Biochemist: How does a small helical protein grip a surface where greasy strand residues lie beside lysines and polar loops? The target is a bacterial CENP-V/GFA domain-containing protein: MNVKYSGQCLCGEISYSVDIEPMFTGNCHCKDCQRSSGSAFIPAMIFPEKNVAVSGEVKYFESQADSGHMHKRGFCPNCGSQLFARFSNMPGVLGIKAGTLDDSSNYVPKLDFHVGSAAPWDFMNPDLPKKKGSAQS

The starting minibinder is: GKELLKALLELAKEDPEEALEILRELVEEYPEEIDKYLDVFIEIYKELIKNFENNKEAMEELLEVVYKYKEKSKNYDEFMAIIMDIAQGQ

In silico complex, binder last:
């Protein structure tokens, strides 16, 4: 296995390794991302699930979007760290929150999206492309 | 040319799995042409997601094909941003 990325929760009980480059990297500034993280945005990496090896017991919080699809946010039940996202309408992919990477330099975002929802104290890299988001739900 | 793209866009709305099969073959044969077809992949995804419970395998295949040839694309990142917006219910 040629590990390209690895990470873990705060307590170390959940860890992961990835052997492929991400399908997508970007900072999500939407309100749900703010509330679920307690932060200005989620630094998101999207991978094919089959390329991610996860160790430990992940618990998921499920929420339903207005469109009817399910969003599942994976966290460590021991320490509370949020690590993963799954989407019922994006089967076979796993979102990884880049704040959990062992080497934070491995996260290279390609854009900021949903910036229309961003908090006024959210300071962004002005050189990243900005996407306001398609629409507010 | 343009007539092929128009036909593929129409097929994507009528039979997205058939459109995906044709597009996979075209991109595998001519990977440098992938940017010509990104809008068709988007239309296919829009149709598949309307019944995402029954279209899981096709939706995964679509993303895998485009990912496989992403280094040939100038527009891959924008494509994925659009896919993510669609998936989040945007």

Structural biologist: It must cover hydrophobic side chains without stranding polar groups. Every structure and binding effect here, however believable, is computed rather than measured.

Biochemist: Take K56→R, E60→T and E64→Q. These binder residues touch the target's P91, G92 and K50, respectively.

Structural biologist: Predicted binding is weaker. R56 still meets target P91, and T60 hydrogen-bonds to its backbone, but Q64 loses the K50 salt bridge, one plausible cost.

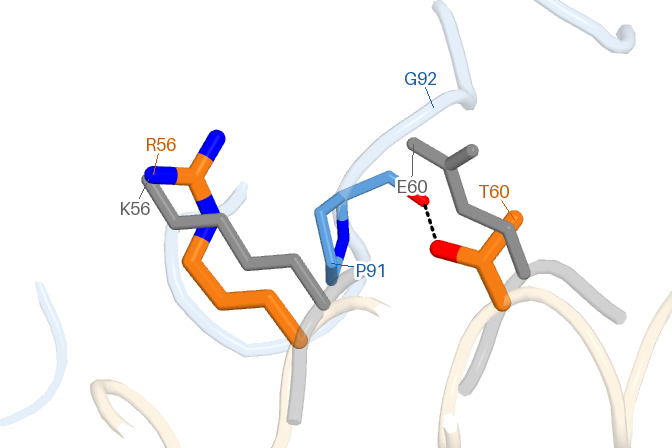
E60→T and K56→R near P91 and G92, with old side chains gray, new ones orange and target residues blue. Only one of the repeated predictions is pictured each time, with dashes for its possible hydrogen bonds; the text counts only contacts that most of the models share.

Biochemist: What about E60→L alone, beside target G92?

Structural biologist: It is predicted to be neutral. Leucine keeps that contact, suggesting the charge is dispensable. The starting binder remains the working design.

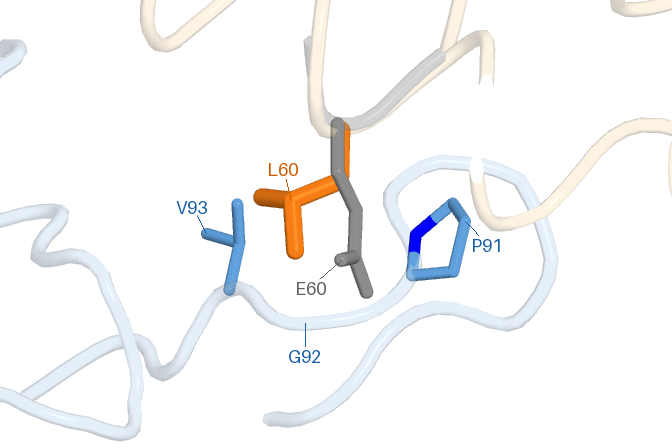
E60→L near target P91, G92 and V93.

Biochemist: And F52→V? The ring rests against target H69, S88 and N89.

Structural biologist: Predicted binding is stronger, so this becomes the working design. V52 meets target P91 instead, while binder A81 reaches target F24 and binder M84 reaches F87. The smaller side chain may let the helices settle better.

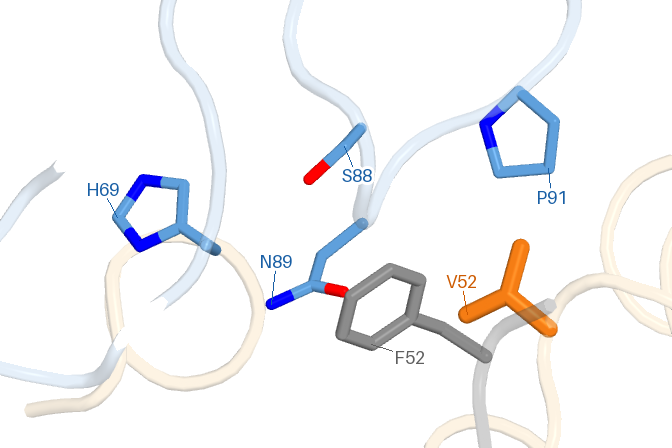
F52→V with target H69, S88, N89 and P91.

Biochemist: Next is A87→S. Alanine touches target N89 and M90, with a backbone hydrogen bond to N89.

Structural biologist: The predicted effect is negligible, and alanine stays. Serine keeps the bond and the M90 contact, so the hydroxyl apparently adds little.

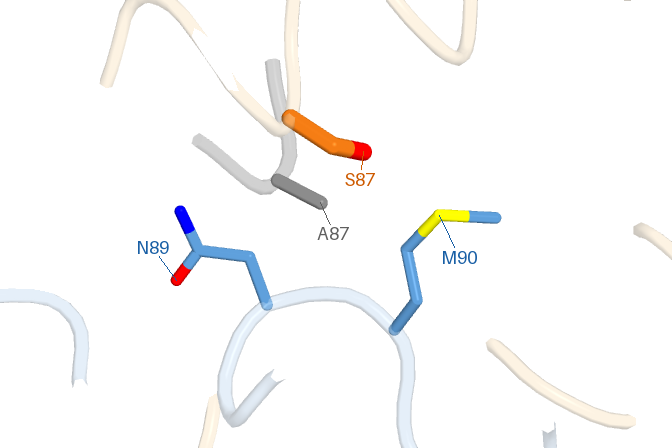
A87→S beside target N89 and M90.

Biochemist: Suppose A87→S comes with D77→L and D85→Y. D77 pairs with target K110, and D85 touches S134.

Structural biologist: That is predicted to destabilize the complex greatly. L77 contacts target F24, K110 and L111, Y85 meets H114, and S87 loses its N89 bond. Since serine alone is tolerated, the lost salt bridge or the bulky tyrosine is more suspect.

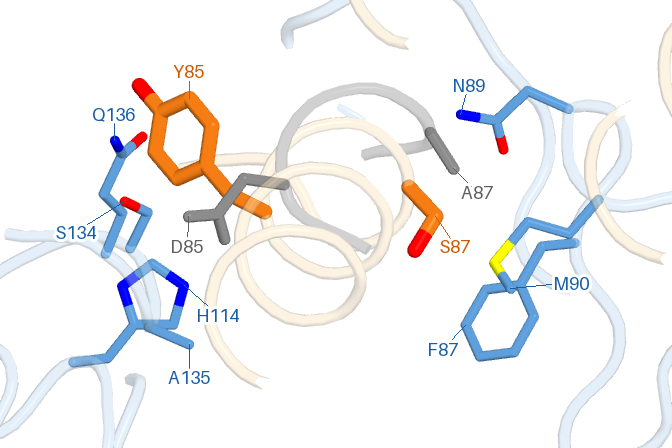
D85→Y and A87→S near target F87, N89, H114 and S134.

Biochemist: How about E60→K, E78→S and M80→V? E60 now touches target P91 and G92, E78 has no lasting partner, and M80 covers M23 and F24.

Structural biologist: The predicted effect is negative. K60 keeps its neighbors and S78 stays free, but V80 loses target M23. Valine may be too short, though no edit is isolated.

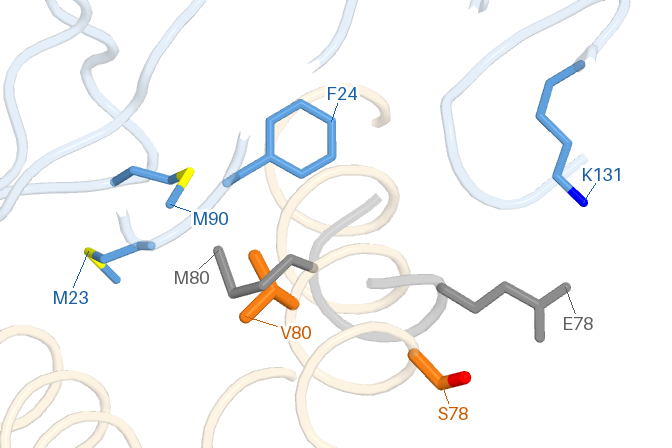
M80→V and E78→S with target M23, F24 and K131.

Biochemist: And M80→D by itself, over that same M23 and F24?

Structural biologist: It is predicted to weaken binding. Aspartate touches both and pairs with target K110, but the binder shifts, and its Y45 and I49 leave target N89. A carboxylate probably suits this greasy patch poorly.

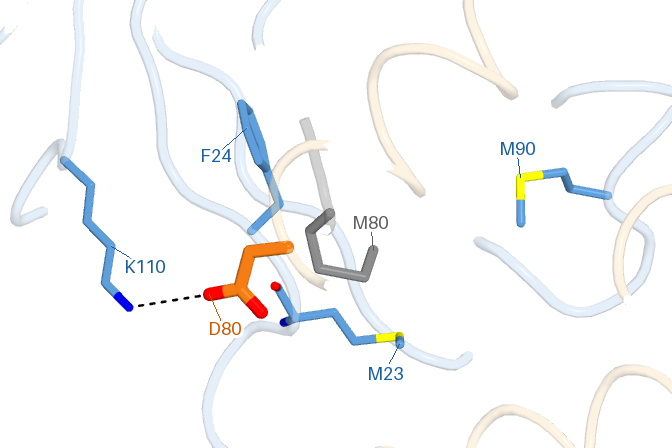
M80→D with target M23, F24 and K110.

Biochemist: Consider M59→I, E60→I and I83→A. M59 touches target P91, E60 touches P91 and G92, and I83 touches M90.

Structural biologist: Together they are predicted to stabilize the complex, and all enter the working design. The isoleucines keep those contacts, while A83 only grazes M90. Branched hydrocarbons may suit the proline, or alanine may relieve crowding; the contacts don't settle it.

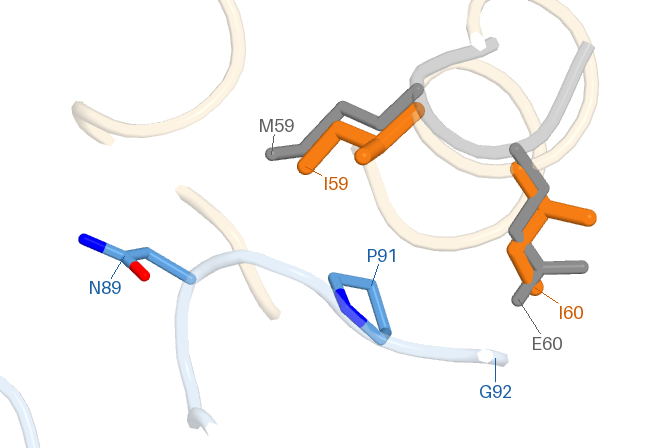
E60→I and M59→I near target N89, P91 and G92.

Biochemist: What of Y67→L, Y76→F and M84→S? Y67 lies against target I20 and M23 and hydrogen-bonds to E21's backbone. Y76 touches M23 and bonds to its backbone. M84 nestles among F24, I46, F87 and M90.

Structural biologist: Predicted binding is far weaker, with no reliable placement of the binder. Removing both hydroxyls and a large hydrophobic side chain probably costs too much.

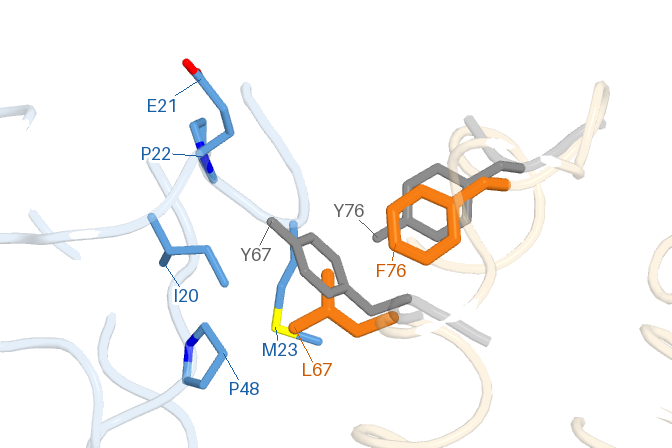
Y67→L and Y76→F near target I20, E21 and M23.

Biochemist: Then D85→A? The aspartate touches target S134 and hydrogen-bonds to A135's backbone.

Structural biologist: Predicted binding is about unchanged, and D85 stays. Alanine has no lasting partner, so those contacts seem to contribute little.

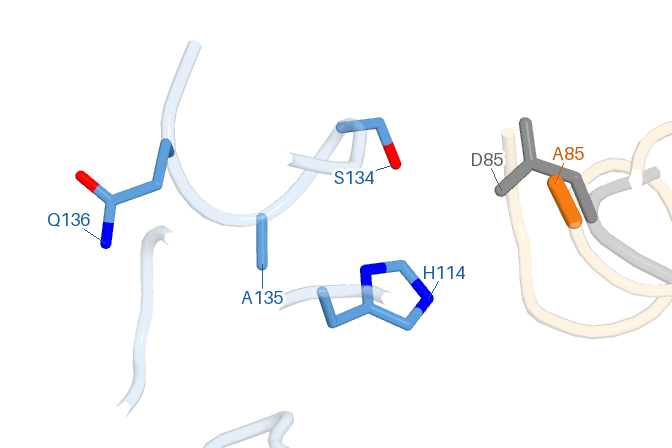
D85→A near target H114, S134 and A135.

Biochemist: Now V52→R, K72→R and Q90→N. V52 touches target N89 and P91, K72 has no regular partner, and Q90 meets H114 and bonds through its backbone to S134.

Structural biologist: These are predicted to be highly deleterious. No trustworthy arrangement emerges, so I can only guess that a long, charged arginine fits position 52 badly.

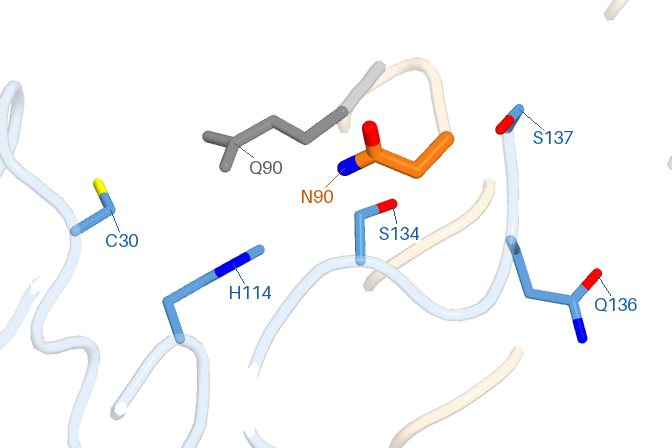
Q90→N, overlaid on the earlier design's pose, near target H114 and S134.

Biochemist: What happens with I49→V, V52→S and M84→R? I49 touches target N89, V52 touches N89 and P91, and M84 occupies the hollow by F24 and I46.

Structural biologist: The predicted effect is strongly negative. V49 keeps N89, but S52 merely brushes the target. R84 lies against target F24, I46 and F113, and a charge in such surroundings is a likely penalty.

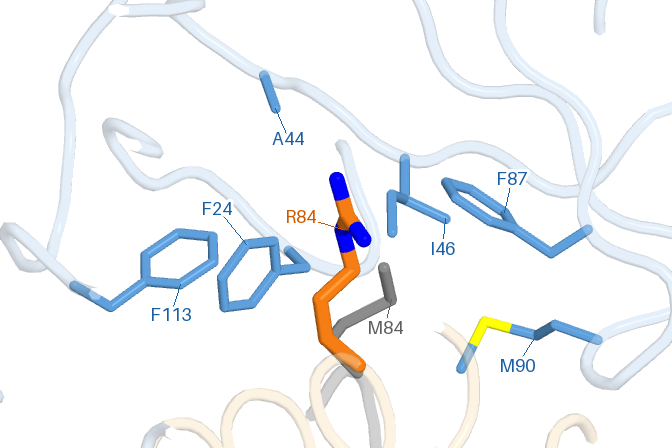
M84→R among target F24, I46, F87, M90 and F113.

Biochemist: Take Y67→I, D77→K and A83→R. Y67 contacts target I20, E21 and M23, D77 pairs with K110, and A83 skims M90.

Structural biologist: They are predicted to weaken binding sharply, leaving the binder's position uncertain. Isoleucine cannot supply tyrosine's hydrogen bond, and lysine could repel target K110.

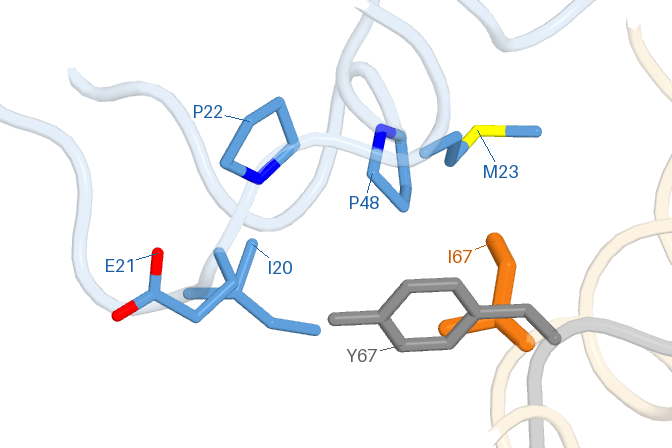
Y67→I near target I20, E21 and M23.

Biochemist: And E64→D, at the salt bridge to target K50?

Structural biologist: This is predicted to be neutral, so glutamate remains. Aspartate still makes the bridge, suggesting that either acid's length will do.

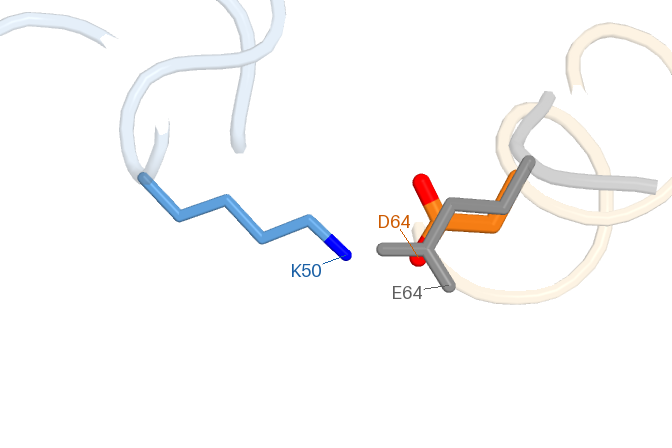
E64→D with target K50.

Biochemist: How do Y45→M, M80→I and Q88→H fare? Y45 hydrogen-bonds to target N89's backbone, M80 covers M23 and F24, and Q88 bonds to H114 and, through its backbone, H69.

Structural biologist: Predicted binding is much weaker. M45 hardly reaches the target, I80 keeps its partners, and H88 moves to target C28, C30 and H71. The lost hydrogen bonds may matter, but blame cannot be assigned.

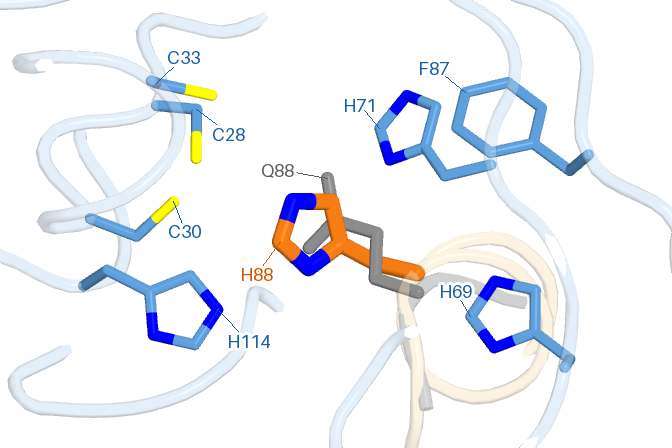
Q88→H near target C28, C30, H69 and H71.

Biochemist: What about Q88→Y alone, replacing that partner of target H69 and H114?

Structural biologist: The predicted effect is essentially nil, and the working design stands. Tyrosine reaches target C28, C33, I42, H71, F87 and F113, but binder V52, I60 and L63 lose contacts, perhaps cancelling the gain.

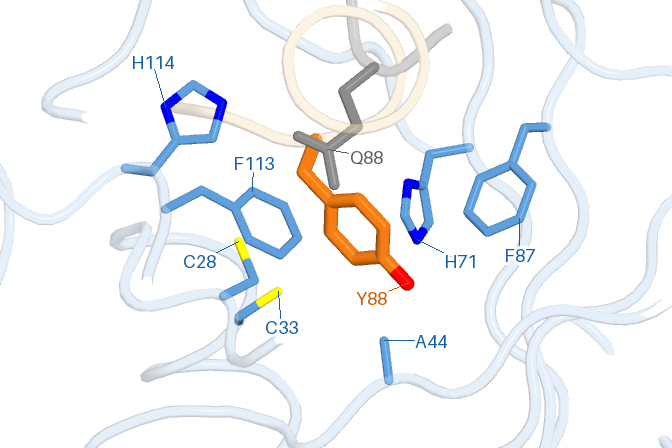
Q88→Y among target C28, C33, H71, F87 and F113.

Biochemist: Consider Y45→K, Y67→Q and Q90→E. The tyrosines bond to the target backbone at N89 and E21, and Q90 meets H114 and S134.

Structural biologist: They are predicted to destabilize the complex severely, and no dependable structure results. Losing both rings and their hydrogen bonds is a plausible cause.

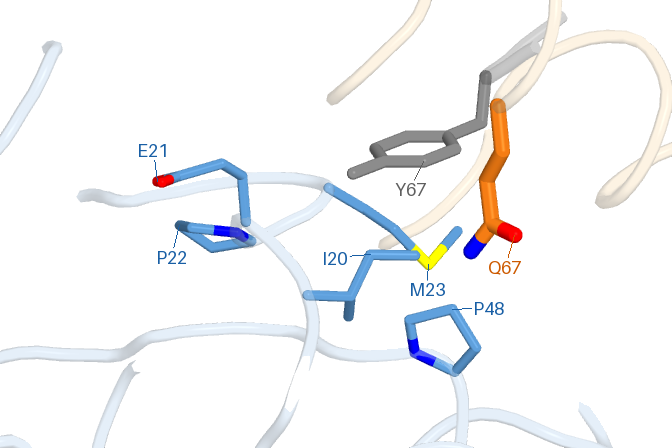
Y67→Q, overlaid on the earlier design's pose, near target I20, E21 and M23.

Biochemist: And Y30→N, A81→W and Q88→M? Y30 has no persistent target contact, A81 just brushes target F24 and L111, and Q88 bonds to H69 and H114.

Structural biologist: The combination is predicted to strengthen binding and becomes the working design. W81 spreads across target L111, F113, K131 and A135, M88 meets F87 and F113, and N30 stays unengaged. Broader hydrophobic coverage probably helps, though no edit can be credited separately.

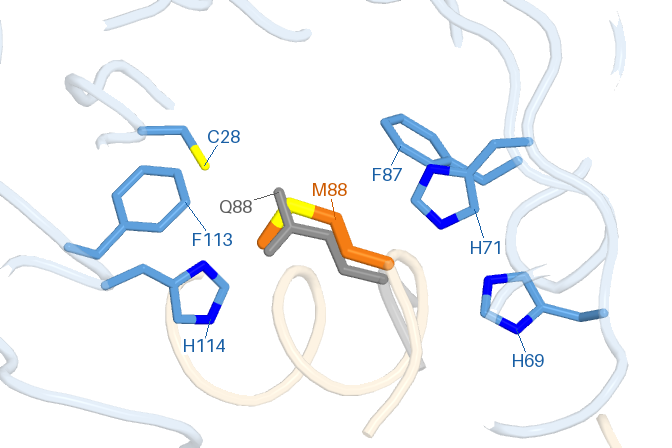
Q88→M near target H69, F87, F113 and H114.

Biochemist: Which design is best overall?

Structural biologist: That one, with far stronger predicted binding than the start and a confidently modelled interface. It carries Y30→N, F52→V, M59→I, E60→I, A81→W, I83→A, Q88→M: GKELLKALLELAKEDPEEALEILRELVEENPEEIDKYLDVFIEIYKELIKNVENNKEAIIELLEVVYKYKEKSKNYDEFMWIAMDIAMGQ

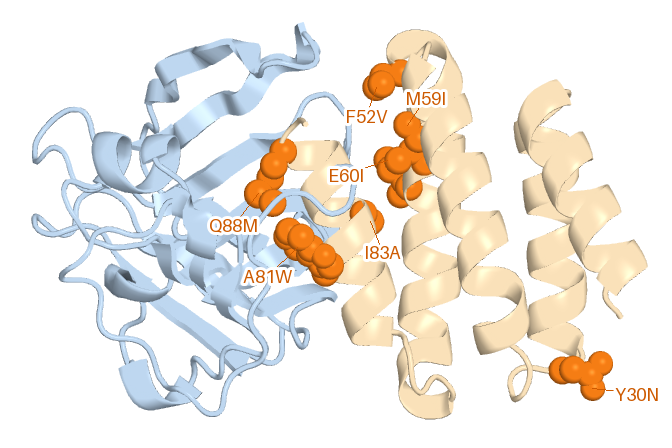
The final complex, with the target pale blue, the binder pale orange and side chains differing from the start as orange spheres.

Biochemist: So what does this target want?

Structural biologist: The predictions favor a hydrophobic center: binder M80 and M84 over target M23, F24, I46, F87 and M90, extended by W81 and M88 toward F113. They favor compact nonpolar residues at binder 52, 59 and 60, around target P91, with alanine at 83.

Around that center, they favor keeping binder Y45, Y67 and Y76, which hydrogen-bond to the target backbone, and acids at 64 and 77, facing target K50 and K110. Much of this evidence comes from combined edits, so individual contributions remain uncertain.

They disfavor charge at binder 80, probably also at 84, and designs that strip out those tyrosines. Extra contacts do not guarantee stronger predicted binding when others are lost in exchange.